User: The target is a putative HTH-type transcriptional regulator from Aliiroseovarius.

Target sequence: MNKPDSVLSDLRDQAHMTRTSSAGWMLQRLACMTDTQMQARLKAHGLKMDHFIVLMALTEKEGASQTEIGEGLRIAGYTVSRALDALEKRELVERKQDEQSRRTHRVFLTDEGQALMPVIFGIIGEQNKALLGQLSPDDQREFLRLLTLLTNAAGSDCG

Starting minibinder: MKSYAEKFEEIYKEMLKELKKQGLDTRLALPLLIIFAAKSFFPGLNAKDYVENTPEVKKGYEFLEKVFEKTPKGKEVFEKFEKLIL

Co-folded model of the target and the binder:
């Protein structure tokens, strides 16, 4: 004969396992882990996540204005401004006046900023190894294939 | 001991310096950074096959190969890249 407290404990355990076995929950947990580990890796190089994101954006599209960077990354203008100020103080980026609009400044990687990008990509690579390292090489390829299908089906960003 | 990424960073800096010395835009080195990124991001990737099957990267790689062949230092640096990455 089951005791009421034992039955309820088993049901609560099952409810927990059901929730934590969902794809949505597992994806959120992996994203949280990745963000935490990325922040730690970046901190070891004197960088914050906001610095990293801006540097990546400039590698893909140099000459963007501060507004264009903020809109493309979907982050607040104040956050972009603070990141650019910090990166400029470290001589990793520079602002140049737009020839057609003197009120607009375009943002570019400096020589030092360009030279840092291997380190930035290396950090991404190390994080990807940490994320996928428990999987066999075949499972890593299949996981990436499935992620690509889901990401392509989603279309636009998470805005 | 230097990590793989730190070894590439040193080579990449030499490549940027050589491009600048030849009067070229240092952003032309981007194909090499893309090859490094692909090898670092994608499990089991063969870098030579990746270049052959990625037309924009291949075009940029072949251009840079010709650029770095023009000087002894350029050849030295490009050989370091090939040995480390390819």

Reply: Every structure and binding outcome discussed here is computed, not measured.

User: Binder Ser40 grazes target Gly125. Imagine a mutant that differs only by S40G. How would its affinity compare?

Reply: Predicted affinity is roughly unchanged, so the parent sequence stays. Glycine grazes Gly125 too, suggesting that the serine hydroxyl contributes little.

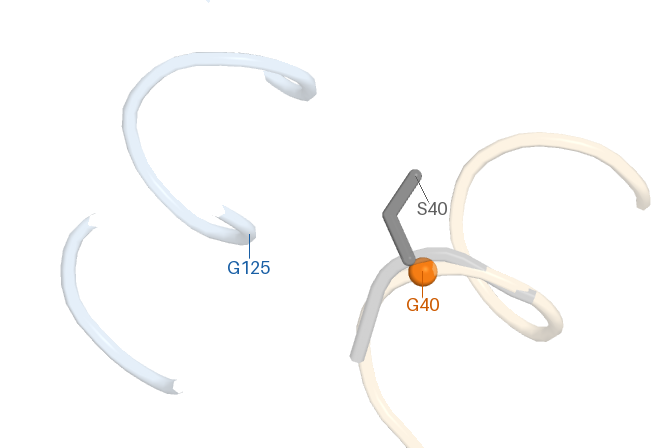
S40G beside target Gly125, with the old side chain gray, the new one orange and target residues blue. Here and below, any dashes link polar atoms that lie close in one sampled model; a bond that most other predictions lack is treated as absent in the text.

User: Binder Lys13 rests on target Ala115, Arg27 forms a salt bridge with target Glu62, and Leu30 brushes target Thr59. Does K13S/R27A/L30V improve binding, or is it a liability?

Reply: It's a large predicted liability, with no reliable bound structure. All three side chains shrink, and the lost salt bridge is one plausible cause.

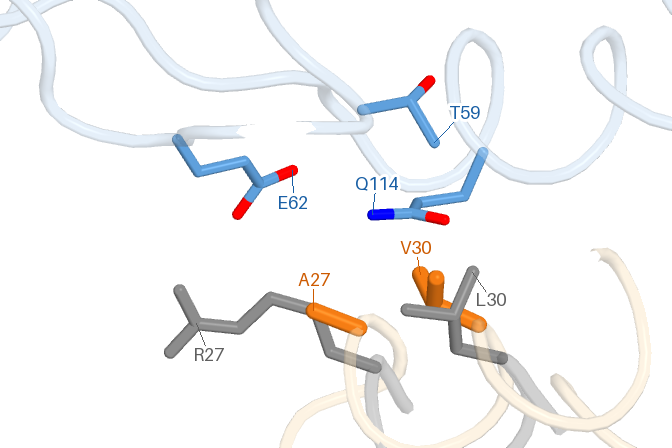
R27A and L30V near target Thr59, Glu62 and Gln114.

User: Binder Phe41 lies against target Phe121, Ile124 and Gly125. Sort F41D: stronger binder, weaker binder or no change?

Reply: Weaker binder, by prediction, with no convincing placement on the target. A carboxylate is probably costly beside this nonpolar patch.

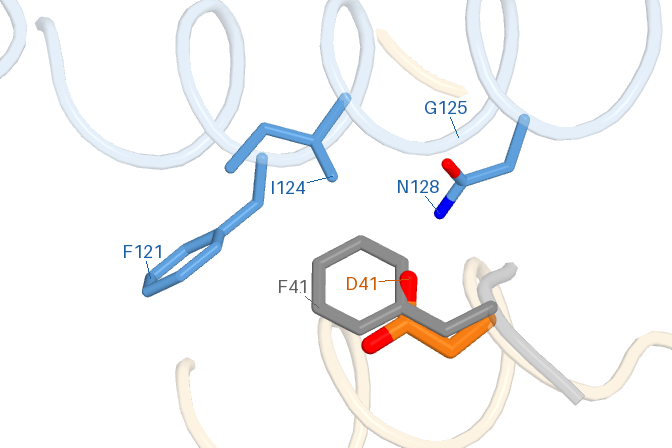
F41D near target Phe121, Ile124, Gly125 and Asn128.

User: Binder Glu9 touches target Val119, and Arg27 pairs with target Glu62. How would affinity compare with E9F/R27N?

Reply: Predicted affinity is far lower, and the binding mode is uncertain. Asparagine cannot keep the salt bridge and the ring may fit poorly, but the effects can't be separated.

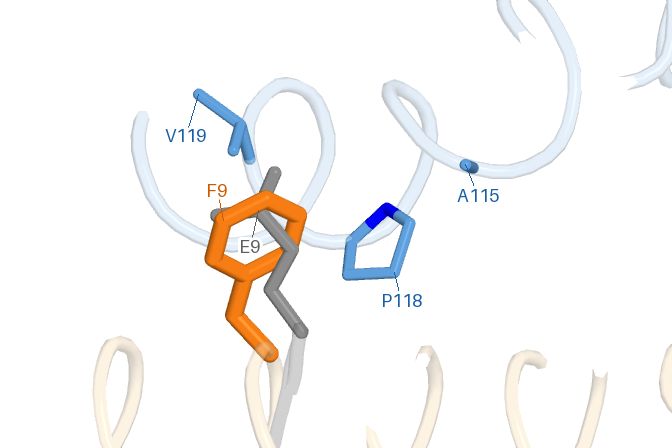
E9F near target Ala115, Pro118 and Val119.

User: Binder Lys2, in a loop, has no lasting target contact. Does K2R help or hurt?

Reply: Neither; it's predicted to be neutral and isn't kept. Arginine retains the charge and likewise finds no steady partner.

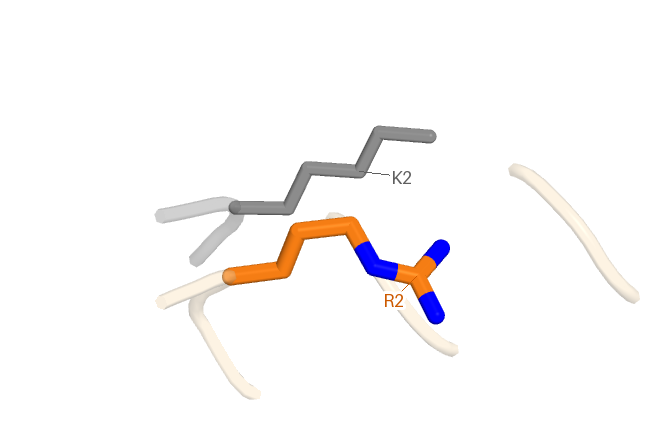
K2R, with no target residue close enough to draw.

User: Binder Lys20 and Arg27 form salt bridges with target Asp111 and Glu62, while Phe41 covers the patch around target Phe121. Which bin does K20S/R27Y/F41W belong in?

Reply: No predicted change, so the parent sequence stands. Both bridges go, and binder Asp25 sits near the like-charged Glu62. However, Tyr27 touches target Glu62, Leu109 and Gln114 and hydrogen-bonds to the Leu109 backbone, while Trp41 bonds to the Phe121 backbone. Gains may offset losses.

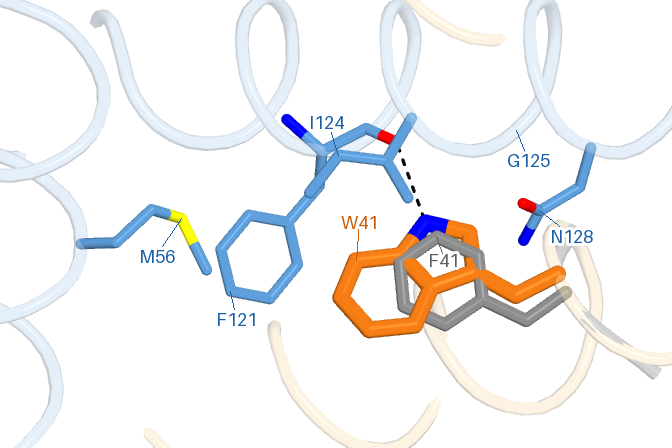
F41W near target Met56, Phe121, Ile124 and Gly125.

User: Imagine E9H/K20W, replacing the binder residues that meet target Val119 and Asp111. What happens to affinity?

Reply: It is predicted to fall sharply, with no dependable complex. The previous mutant manages without the Lys20 bridge, so poorly fitting rings may matter more than the lost charge.

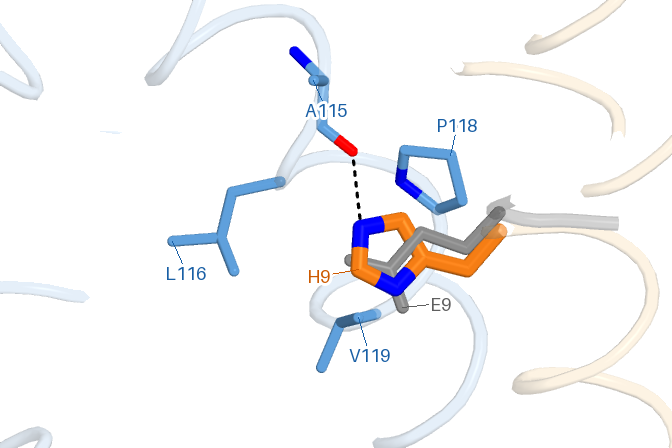
E9H near target Ala115, Pro118 and Val119.

User: Binder Ala5 skims target Pro118 and Gly122, Lys20 pairs with target Asp111, and Leu33 nestles against target Met117, Pro118 and Phe121. Is A5G/K20R/L33F an improvement or a liability?

Reply: A severe predicted liability, leaving the docking unresolved. Phenylalanine could crowd leucine's site, though glycine could also loosen the binder's first helix.

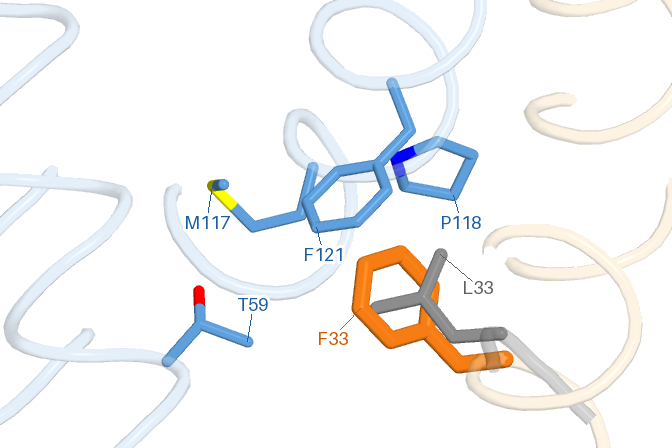
L33F near target Met117, Pro118 and Phe121.

User: Binder Ala37 touches target Phe121, and Ser40 grazes target Gly125. Is A37K/S40M stronger, weaker or unchanged?

Reply: Stronger in the predictions, and it becomes the parent sequence. Lys37 keeps the Phe121 contact and adds a salt bridge with target Glu60. Met40 spreads over target Phe121, Gly122 and Gly125, with a backbone hydrogen bond to Asn128. The glycines probably leave room for its long nonpolar side chain. Meanwhile, binder Phe41 trades Phe121 and Gly125 for target Met56.

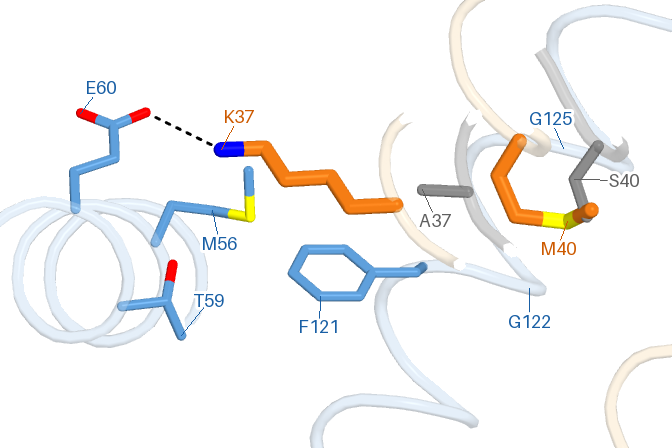
A37K and S40M near target Glu60, Phe121, Gly122 and Gly125.

User: Binder Glu9 now meets target Pro118 and Val119, Leu16 touches target Gln114 and Ala115, and Pro43 brushes target Gln140. How would E9Y/L16V/P43D compare?

Reply: Its predicted affinity is far lower, with no trustworthy arrangement of the chains. Another ring at position 9 is a suspect, as are valine's shorter reach and a loop deprived of proline.

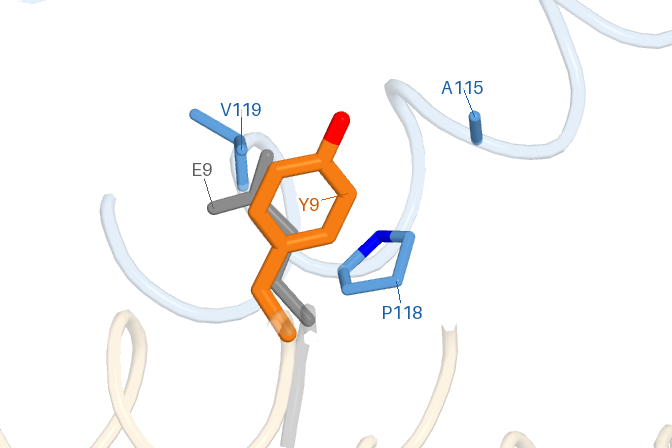
E9Y near target Ala115, Pro118 and Val119.

User: Binder Glu9 and Leu33 both touch target Pro118, and Phe41 meets target Met56 and Ile124. Does E9I/L33I/F41Y improve binding?

Reply: No, it's a major predicted liability. Ile9 loses target Val119, Ile33 exchanges target Met117 and Pro118 for Gln114, and Tyr41 loses Met56. Binder Tyr12 and Leu16 also lose contacts, so the branched isoleucines may disturb how the helices sit.

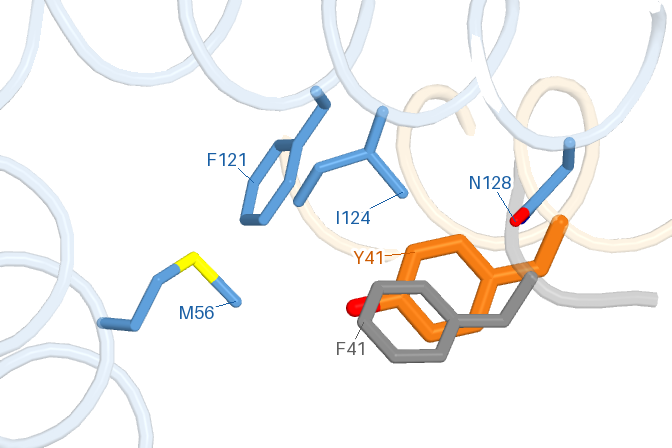
F41Y near target Met56, Phe121 and Ile124.

User: In the current parent sequence, Arg27 hydrogen-bonds to the backbone of target Leu109. How would you sort R27V?

Reply: As a much weaker predicted binder. Valine only skims target Glu62 and Gln114 and cannot make that bond. Reach and hydrogen bonding seem important, consistent with tyrosine appearing in a neutral mutant and alanine and asparagine in poor ones.

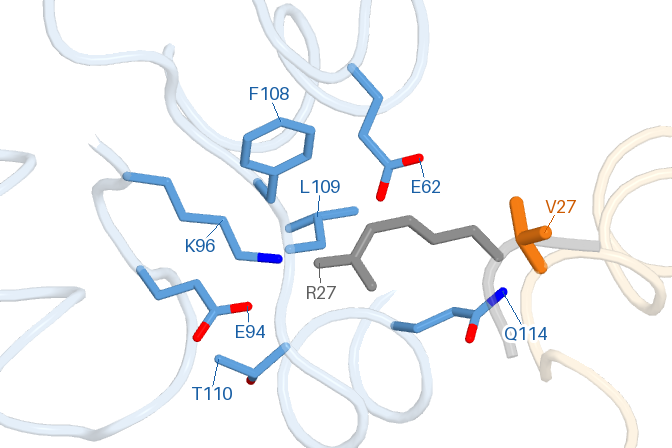
R27V near target Glu62, Leu109 and Gln114.

User: Binder Met40 covers target Phe121, Gly122 and Gly125, and Phe41 meets target Met56 and Ile124. What would M40E/F41M do to affinity?

Reply: Predicted affinity is lower. Glu40 loses Gly122, and Met41 loses both of phenylalanine's contacts, though it takes over the backbone hydrogen bond to target Asn128. Thinner packing and a charge on nonpolar surface may both contribute.

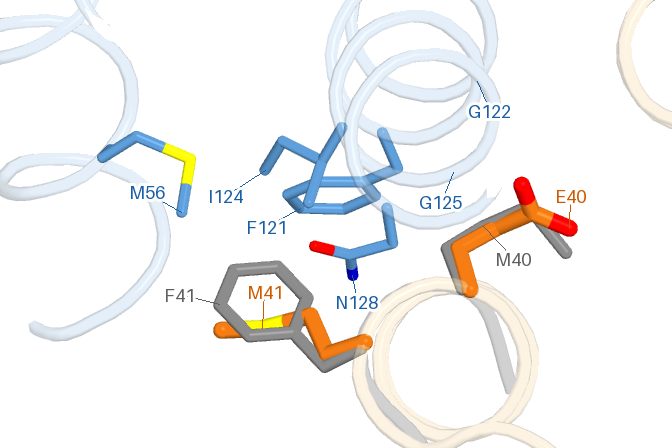
M40E and F41M near target Met56, Phe121, Gly122, Ile124 and Asn128.

User: Binder Glu9 lies against target Pro118 and Val119. Is E9R helpful or harmful?

Reply: It improves predicted binding and joins the parent sequence. Arginine keeps both contacts and hydrogen-bonds to the backbone of target Ala115, probably by offering a donor that glutamate lacks. Nearby contacts shift too, with binder Leu30 reaching target Glu62 and Gln114.

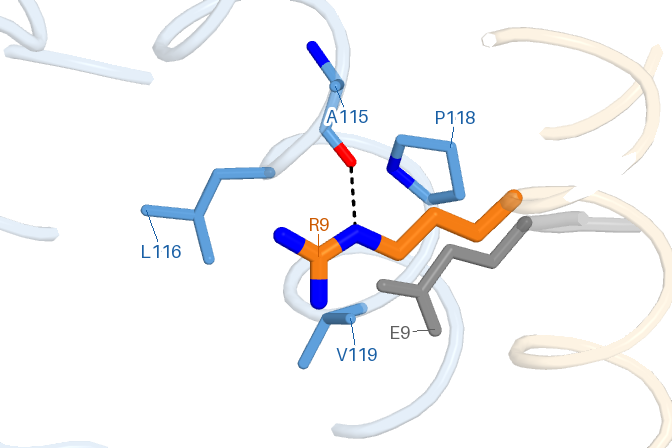
E9R near target Ala115, Pro118 and Val119.

User: Binder Arg9 bonds to target Ala115, Lys20 pairs with target Asp111, and Leu33 sits against target Met117, Pro118 and Phe121. Where does R9Y/K20R/L33V fall?

Reply: It's predicted to be far weaker, without a credible bound position. Arginine's hydrogen bond is removed and valine may underfill leucine's site, but no substitution can be blamed individually.

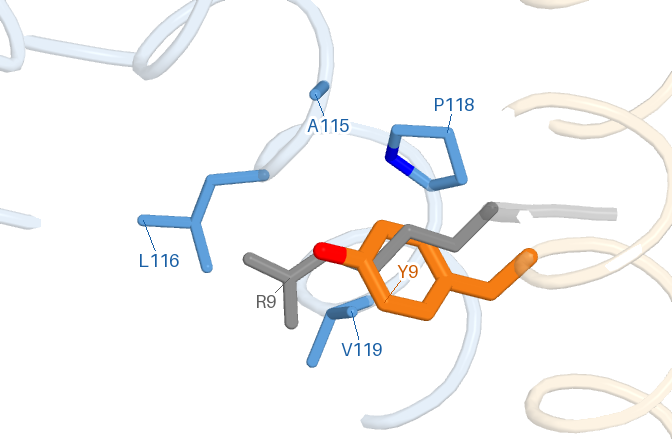
R9Y near target Ala115, Pro118 and Val119.

User: Binder Lys37 pairs with target Glu60 and touches target Phe121. Imagine K37M alone. How does affinity compare?

Reply: It is predicted to be lower. Methionine keeps the Phe121 contact but loses the salt bridge, suggesting that lysine's charge matters beyond its length.

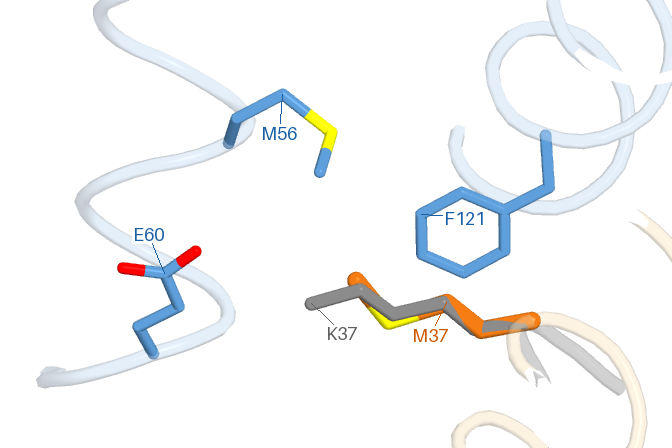
K37M near target Met56, Glu60 and Phe121.

User: Binder Arg9 bonds to target Ala115, Leu30 touches target Glu62 and Gln114, and Phe41 meets target Met56 and Ile124. Does R9Q/L30R/F41V improve binding, or is it a liability?

Reply: It improves predicted binding and becomes the parent sequence. Gln9 preserves the Ala115 backbone bond, while Arg30 forms a salt bridge with Glu62 and a hydrogen bond with Gln114. Val41 only brushes target Ile124 and Asn128. Arg30's polar pairing is a plausible source of the gain, though it isn't tested alone.

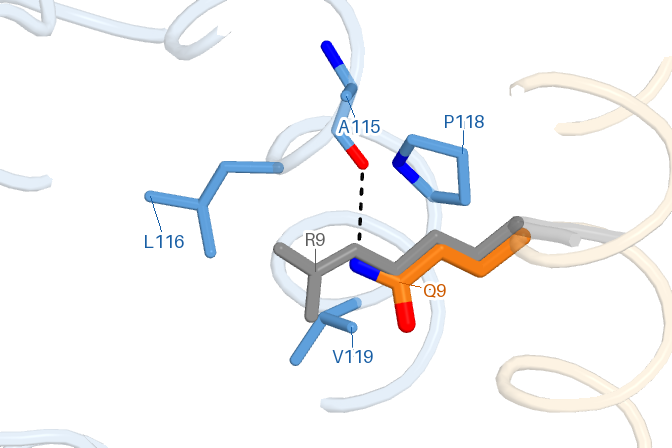
R9Q near target Ala115, Pro118 and Val119.

User: Which design is best overall?

Reply: The one carrying E9Q/L30R/A37K/S40M/F41V relative to the start. It is predicted to bind far better, with a confidently modelled interface.

Final sequence: MKSYAEKFQEIYKEMLKELKKQGLDTRLARPLLIIFKAKMVFPGLNAKDYVENTPEVKKGYEFLEKVFEKTPKGKEVFEKFEKLIL

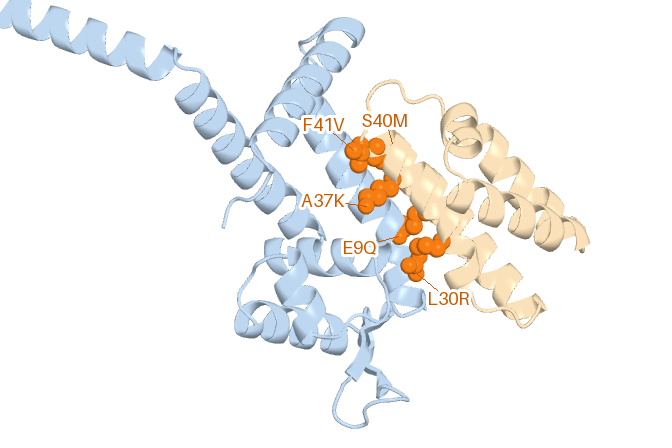
The final complex, with the target pale blue, the binder pale orange and side chains that differ from the start as orange spheres.

User: What does this target want from a binder?

Reply: The predictions favor nonpolar coverage of the target helix running from Met117 to Gly125, supplied by binder Phe8, Tyr12, Leu33, Phe36 and Met40. Around it, they favor positive side chains facing the target's acids: Lys37 to Glu60, Arg30 to Glu62 and, with less support, Lys20 to Asp111. Binder position 9 suits a flexible hydrogen-bond donor, such as arginine or glutamine, and position 27 a long side chain that can hydrogen-bond. Position 41 need not be aromatic.

They disfavor shortening Arg27, removing the charge at 37, and placing acids at 41 or possibly 40. Rings or isoleucine at 9 and replacements for Leu33 also look risky, although that evidence comes only from combined substitutions.